The target is the urease accessory protein UreE from Alphaproteobacteria.

Target sequence: MLKIDHIIGSVSDAALHDRIHDLEHAHAVDFLLLPRQDLSRRRFRSSSEKGCDIAISLARDEQLFDGAVLMLDQHNALVVKVEAEDWLRLTPRDQSSALQVGFHAGNLHWRVRFDGDDLLVAVERELQSYTDRIDTLIKDGSVKAQFERGAVNG

Starting minibinder: MEEKMSEEEREELGELLAKFYAFMIKNYKLTPLERKFLIGFLFGLYELAEDGGPKEAIKHAKEIYEYSKEAKNQ

Predicted complex (target, then binder):
């Protein structure tokens, strides 16, 4: 079990970039894959992509982020990788439709973002469970729904 | 089990929703459609609270407000 009690730095740091790049070419970079909501956790246990058992115990002044370097030696690195998030893009036809979709999203406490005339709903469960709740609006053309798989960091 | 919203919960939720609304209007360039969605969203959360879910509504209002602040800073 690898115990991690601090963050060494970022893959973007000039001091670390070349070392991580070299290790990546040697297939010596392992990843701790985390959903975005887990970045605020400071004490937990998980497994790396290569199967290493990892115990995280960070101080209150540290927070995990995409690209955080957790372990780095001459031969290996462990880097945080944030899971790509899936989104449901909703495009309401008019203001009345936007109000109705908004009501459902709020009443069902969906996590949302705004993008121009579109709304993005984080798909944290089975996609059908979201589209079923607004099925009538989709079928009558009041809202267009488009699934967007794997939006990185976003 | 349904639970009516307490006076304290009503004040907390109202303040949270107002802060969330003000933050979104100030920091996002919302189109007319997005503004209508936001209004609906706030109404939906409030109705969840009135229909027996005040703790869940307050929890989600806090979470989406913090998430929206985090998303803006990226």
């Amino acid at each position: 079990m690898l115990k991690i009690d601090h963050i060494i730095g970022s893959v973007s740091d000039a001091a670390l970039h070349d070392r991580i790049h070299d290790l990546e070419h040697a297939h010596a970079v392992d990843f701790l894959l985390l959903p975005r909501q887990d970045l605020s956790r400071r004490r937990f246990r998980s497994s790396s992509e290569k199967g290493c058992d990892i115990a995280i115990s960070l101080a209150r002044d540290e927070q995990l982020f995409d690209g955080a370097v957790l372990m780095l030696d001459q031969h290996n690195a462990l880097v945080v990788k944030v899971e790509a998030e899936d989104w449901l893009r909703l495009t309401p036809r008019d203001q009345s439709s936007a109000l109705q979709v908004g009501f459902h999203a709020g009443n069902l406490h969906w996590r949302v973002r705004f993008d121009g005339d579109d709304l993005l709903v984080a798909v944290e469960r089975e996609l059908q469970s979201y589209t079923d709740r607004i099925d009538t609006l989709i079928k009558d053309g009041s809202v267009k729904a488009q699934f967007e798989r794997g939006a990185v960091n976003g | 089990m349904e639970e009516k919203m307490s006076e304290e919960e009503r004040e907390e939720l109202g303040e949270l929703l107002a802060k969330f609304y003000a933050f979104m209007i100030k920091n996002y360039k919302l189109t007319p459609l997005e503004r209508k969605f936001l209004i609906g969203f706030l109404f939906g959360l409030y109705e969840l609270a009135e229909d027996g879910g005040p703790k869940e509504a307050i929890k989600h209002a806090k979470e989406i407000y913090e998430y929206s602040k985090e998303a803006k800073n990226q």

All the structures and binding effects described here come from computational prediction, not from measurements at the bench.

The variant with p.Leu45His and p.Glu47Met, both in the binder's second helix, is predicted to be a strongly affinity-reducing change. In the starting design, our parent for now, Leu45 rests against target Gly106 and Glu47 against target Phe103. The variant has no reliable placement on the target. Glycine leaves the target's backbone exposed, and a polar histidine may cover it less well than leucine, but either replacement could be responsible. Neither is kept.

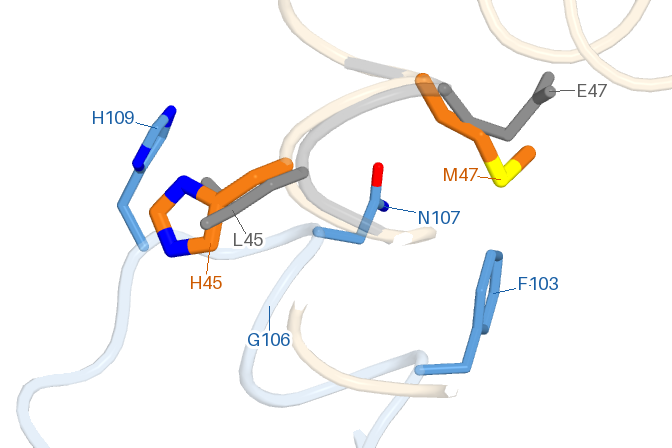
The p.Leu45His and p.Glu47Met sites near target Phe103, Gly106 and His109, with old side chains in gray, new ones in orange and target residues in blue. Throughout, dashed lines are the polar contacts of just the one model drawn; the discussion ignores those that don't recur across predictions.

When you put p.Leu45Lys alone into the binder, predicted affinity falls. The contact between Leu45 and target Gly106 gives way to a complex too uncertain to interpret. A likely reason is that this spot suits a nonpolar side chain and offers a charged one little in return for shedding water. The parent stays.

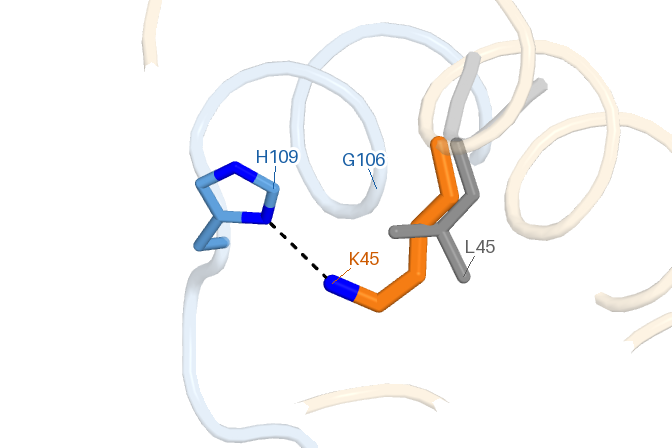
The p.Leu45Lys site beside target Gly106 and His109.

Pair p.Leu30Phe with p.Tyr67Phe, and the direction of predicted binding is downward. Binder Leu30 sits in a loop without a lasting target contact, while Tyr67, in the third helix, lies against target Arg111 and Arg113 and hydrogen-bonds to both. Phenylalanine lacks the hydroxyl for those bonds, which could explain the loss. However, the variant's binding geometry is unresolved, and the bulkier loop residue may also matter. Both replacements are dropped.

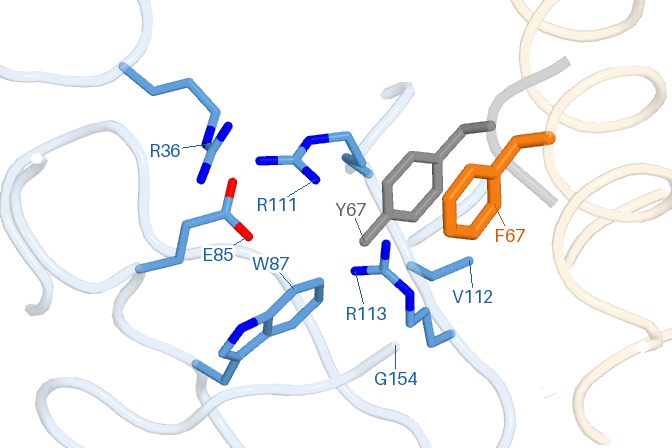
The p.Tyr67Phe site among target residues including Arg36, Arg111 and Arg113.

With p.Phe43Glu and p.Tyr67Glu, the binder's computed affinity rises. Glu43, in the second helix, touches target Phe103 as the phenylalanine does. Glu67 trades the tyrosine's hydrogen bonds for a salt bridge to target Arg111. Elsewhere, binder Lys36 loses its hydrogen bond to target Gln95, and binder Glu56 leaves target His109. An acid facing an arginine patch is the most plausible source of the gain, though the pair cannot be separated here. This variant becomes the parent.

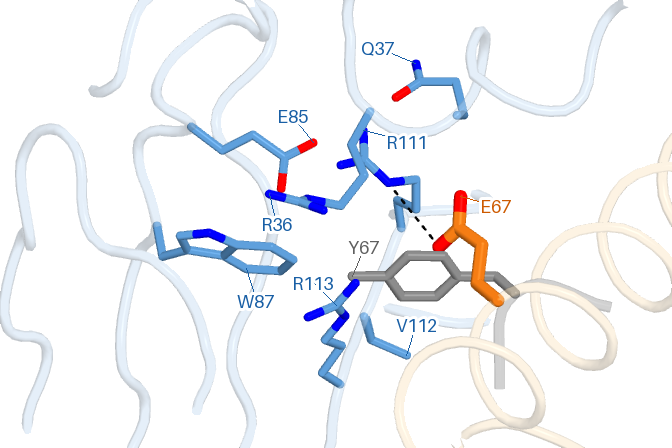
The p.Tyr67Glu site with target Arg111, Arg113 and their neighbors.

With p.Gly40Lys, the binder is expected to hold the target far less tightly. In the parent, Gly40 brings the second helix close enough for a backbone hydrogen bond with target Phe103. No dependable complex emerges with lysine, probably because such a close approach leaves no room for a long side chain. Gly40 is retained.

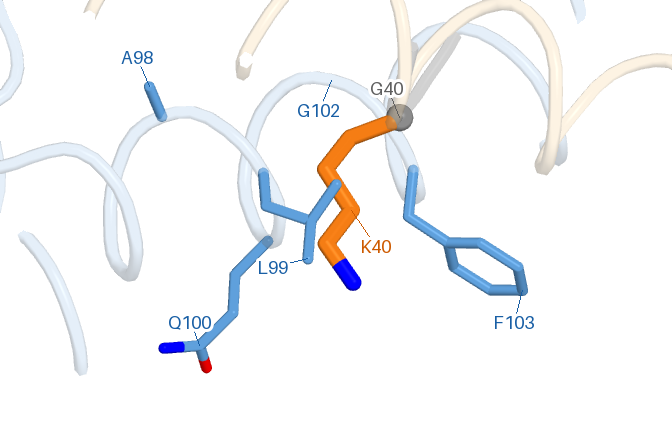
The p.Gly40Lys variant laid onto the parent's pose, near target Leu99, Gly102 and Phe103.

For p.Phe41Tyr, the call on predicted binding is better. Either ring, projecting from the second helix, sits against target Ala105, Gly106 and Val112, and the backbone hydrogen bond to target Gly102 persists. Tyrosine adds a hydrogen bond to the backbone of target Trp110, so it seems to gain a polar anchor while preserving the ring's fit. That apparently outweighs losing binder Phe37's contact with target Asp118 and binder Gly40's bond to target Phe103. Tyr41 is carried forward.

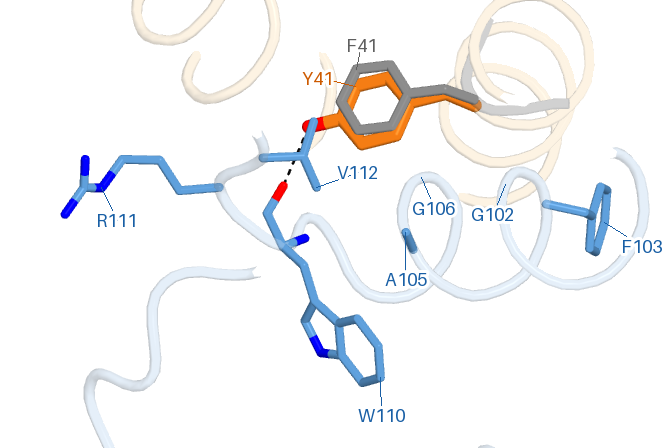
The p.Phe41Tyr site with target Ala105, Gly106, Trp110 and Val112.

The variant combining p.Phe37Tyr and p.Gly44Ser is modelled as a sharply affinity-reducing change. In the parent's second helix, Phe37 nestles among target Val101, Gly102, Phe114 and Leu119, and the backbone of Gly44 hydrogen-bonds to target Asn107. The variant cannot be placed with confidence. A hydroxyl at 37 may be stranded in greasy surroundings, or serine may crowd the close approach at 44. The parent is unchanged.

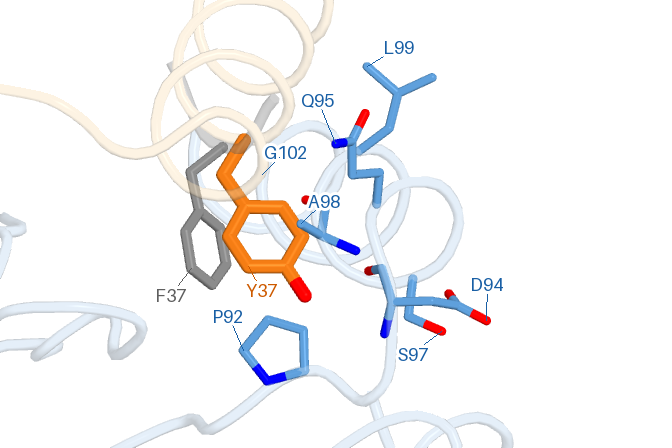
The p.Phe37Tyr replacement laid onto the parent's pose, near target Ala98, Leu99 and Gly102.

When you put p.Ile64Gln into the third helix, predicted affinity rises. Isoleucine leans on target Arg111, whereas glutamine contacts target Val112 and hydrogen-bonds to its backbone. Binder Glu67 also picks up a salt bridge to target Arg113. The amide probably helps by satisfying an exposed backbone group on the target's strand, which a hydrocarbon cannot do. This is the new parent.

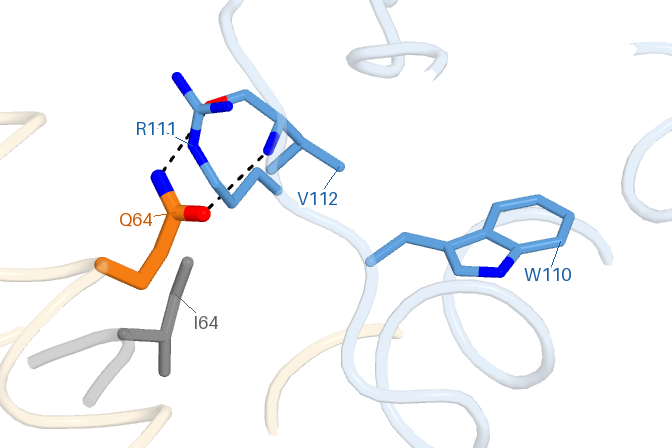
The p.Ile64Gln site beside target Trp110, Arg111 and Val112.

Introduce p.Glu66Gln, and predicted binding moves in neither direction to speak of. Although this third-helix position is next to Glu67, neither its acid nor the amide keeps a steady contact with the target. That presumably makes its charge dispensable, and the parent keeps Glu66.

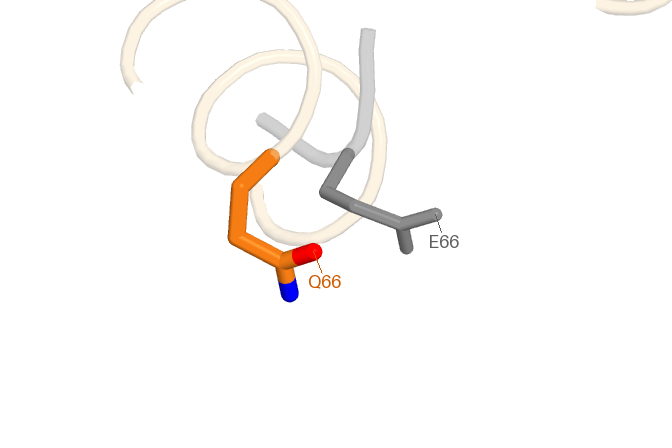
The p.Glu66Gln site, with no target residue close enough to draw.

With p.Glu34Gln, computed affinity stays about where it was. Glu34, early in the second helix, touches target Phe114 and Gly116 and hydrogen-bonds to the backbone of target Asp115 and Gly116. Gln34 instead touches target Phe114, Asp117 and Leu119 and bonds to the backbone of target Gly116 and Asp118. Binder Thr31 meanwhile loses its hydrogen bond to target Asp117. It looks like an even trade, and the parent stands.

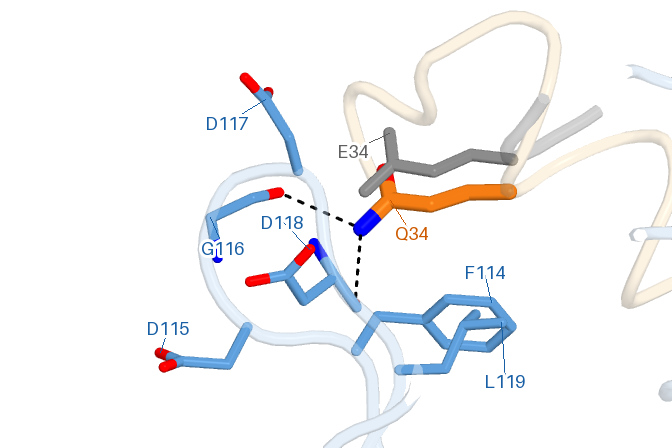
The p.Glu34Gln site along the target stretch from Phe114 to Leu119.

With p.Glu34Gln and p.Lys36Ala together, the binder is predicted to bind more tightly. Gln34 repeats the rearrangement just described, Ala36 keeps the lysine's contact with target Gln95, and binder loop residue Tyr28 now reaches target Phe114. Since Gln34 alone is neutral, the alanine seems to tip the balance, by itself or in cooperation with it. Alanine may steady the second helix while removing a flexible, charged side chain, though its own contact does not explain the gain. Both replacements join the parent.

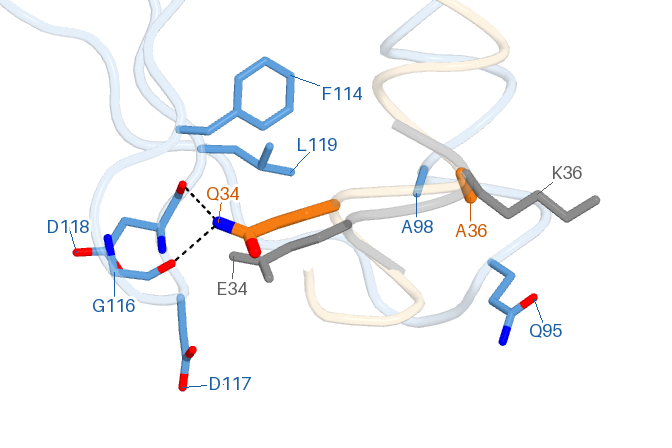
The p.Glu34Gln and p.Lys36Ala sites with target Gln95, Phe114, Gly116 and Asp118.

For p.Leu45Lys on this updated parent, the predicted call is far worse. Lysine still touches target Gly106, but the binder shifts. Its Met24, Tyr28 and Leu30 all leave target Phe114, while its Thr31 bonds to target Asp117 and its Leu33 meets target Pro92 and Asp117. Accommodating a charge at 45 seems to cost hydrophobic packing well away from the replacement itself. Leu45 stays.

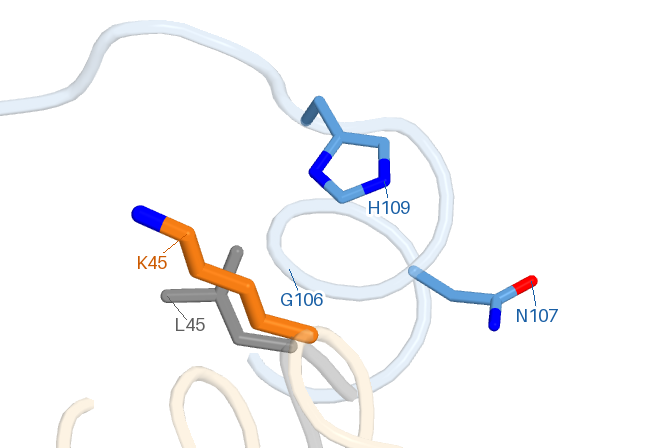
The p.Leu45Lys site near target Gly106, Asn107 and His109.

The p.Leu33Ile variant is predicted to be a roughly affinity-neutral change. Near the start of the second helix, leucine contacts target Asp94, Gln95 and Ala98, and isoleucine exchanges the Ala98 contact for target Pro92. This part of the interface appears to accept either nonpolar shape, so the parent keeps Leu33.

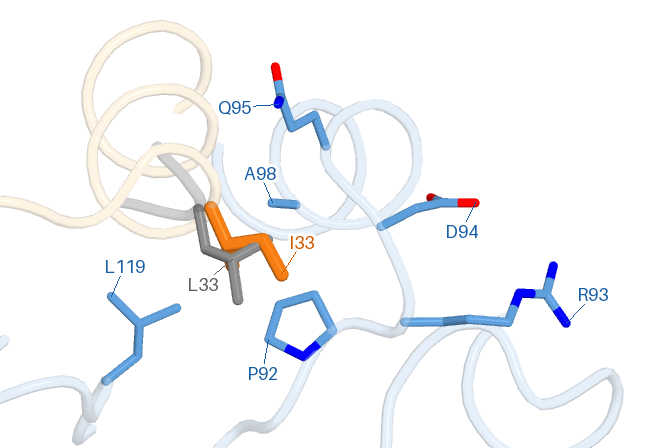
The p.Leu33Ile site with target Pro92, Asp94, Gln95 and Ala98.

When you put p.Phe37Asn and p.Gly44Ser into the binder, modelled affinity falls steeply. The parent's Phe37 is surrounded by target Ala98, Val101, Gly102, Ala105, Val112, Phe114 and Leu119, a hydrophobic pocket that a small polar asparagine should fill poorly. There is no trustworthy complex to check this against. Both variants at 37 also carry Ser44, so disturbing the approach to target Asn107 could equally account for both losses. Neither replacement is adopted.

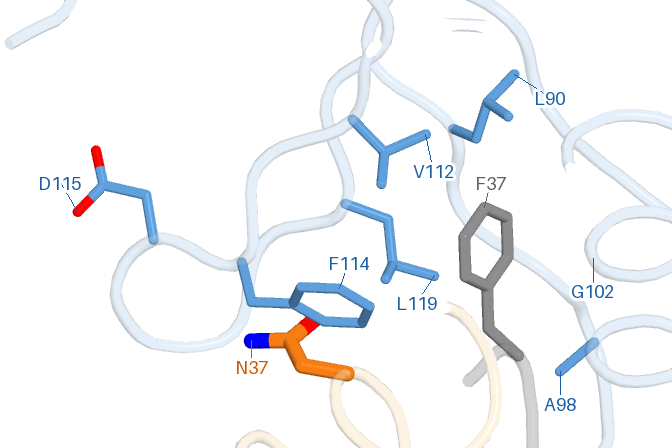
The p.Phe37Asn replacement laid onto the parent's pose, near target Ala98, Val112, Phe114 and Leu119.

Combine p.Leu45Gly with p.His60Tyr, and predicted binding heads downward. Glycine only grazes target Gly106 and Asn107, where leucine rests on Gly106. In the third helix, His60 lies along target His109, Trp110 and Arg111 and hydrogen-bonds to the backbone of His109 and Trp110, while tyrosine merely touches His109. Other contacts reshuffle, with binder Tyr28 leaving target Phe114 and binder Ala71 meeting target Arg113. Lost cover at 45 and lost bonds at 60 are both plausible causes. The parent remains.

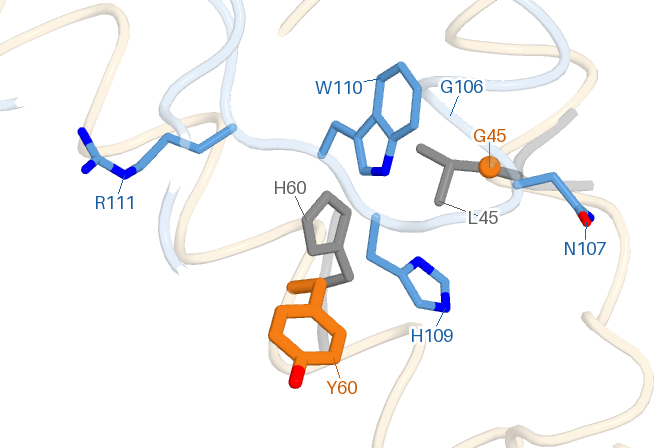
The p.His60Tyr and p.Leu45Gly sites with target Gly106, His109, Trp110 and Arg111.

With p.Ala36Phe and p.Glu67Tyr, the binder's expected affinity falls. Phe36 reaches target Leu99 as well as Gln95, and Tyr67 lies against target Arg36, Arg111 and Arg113, but the glutamate's salt bridges disappear. Binder Phe37 also loses touch with target Ala98, and binder Gln64 no longer packs against target Val112. The extra aromatic surface probably fails to repay the lost charge pairing, although bulk at 36 may contribute. This variant is set aside.

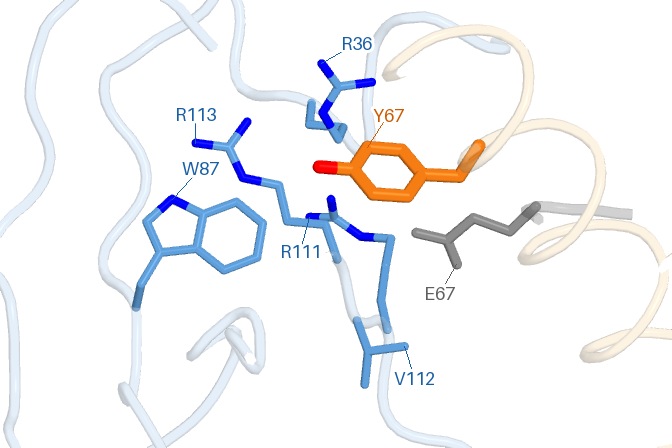
The p.Glu67Tyr site among target Arg36, Trp87, Arg111 and Arg113.

The best design overall carries p.Glu34Gln, p.Lys36Ala, p.Phe41Tyr, p.Phe43Glu, p.Ile64Gln and p.Tyr67Glu. It is predicted to bind far better than the starting design, with a confidently modelled interface.

Its sequence: MEEKMSEEEREELGELLAKFYAFMIKNYKLTPLQRAFLIGYLEGLYELAEDGGPKEAIKHAKEQYEESKEAKNQ

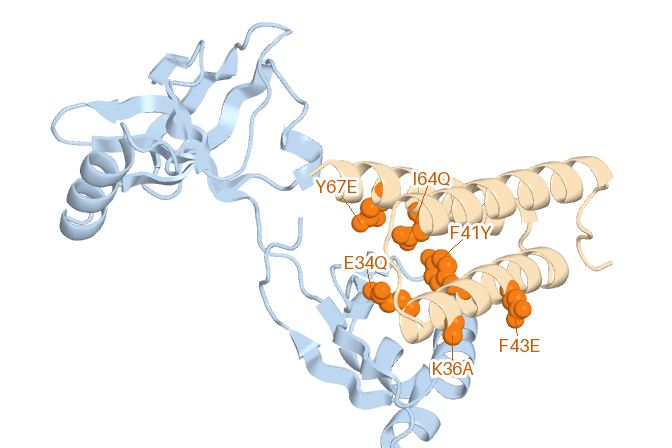
The whole final complex, with the target in pale blue, the binder in pale orange and side chains that differ from the start as orange spheres.

For this target, the predictions favor a binder whose second helix presents a close-fitting, mostly nonpolar face. That means phenylalanine at 37 in the hydrophobic pocket, leucine at 45 over target Gly106, and glycine at 40 and probably 44. Tyrosine at 41 combines that packing with a bond to the target's backbone, while binder Met24, Tyr28, Leu30 and Leu38 gather around target Phe114. Alanine at 36 is favored in company with glutamine at 34.

On the third helix, the predictions favor polar partners: glutamine at 64 and probably histidine at 60 for the target's backbone, and apparently glutamate at 67 for target Arg111 and Arg113. Binder positions 33 and 66 tolerate conservative replacements. The clearest thing to avoid is lysine at 40 or 45. With less certainty, because the evidence comes from paired replacements, the predictions also discourage polar residues at 37, serine at 44, histidine or glycine at 45, tyrosine at 60, and aromatic rings at 36 or 67.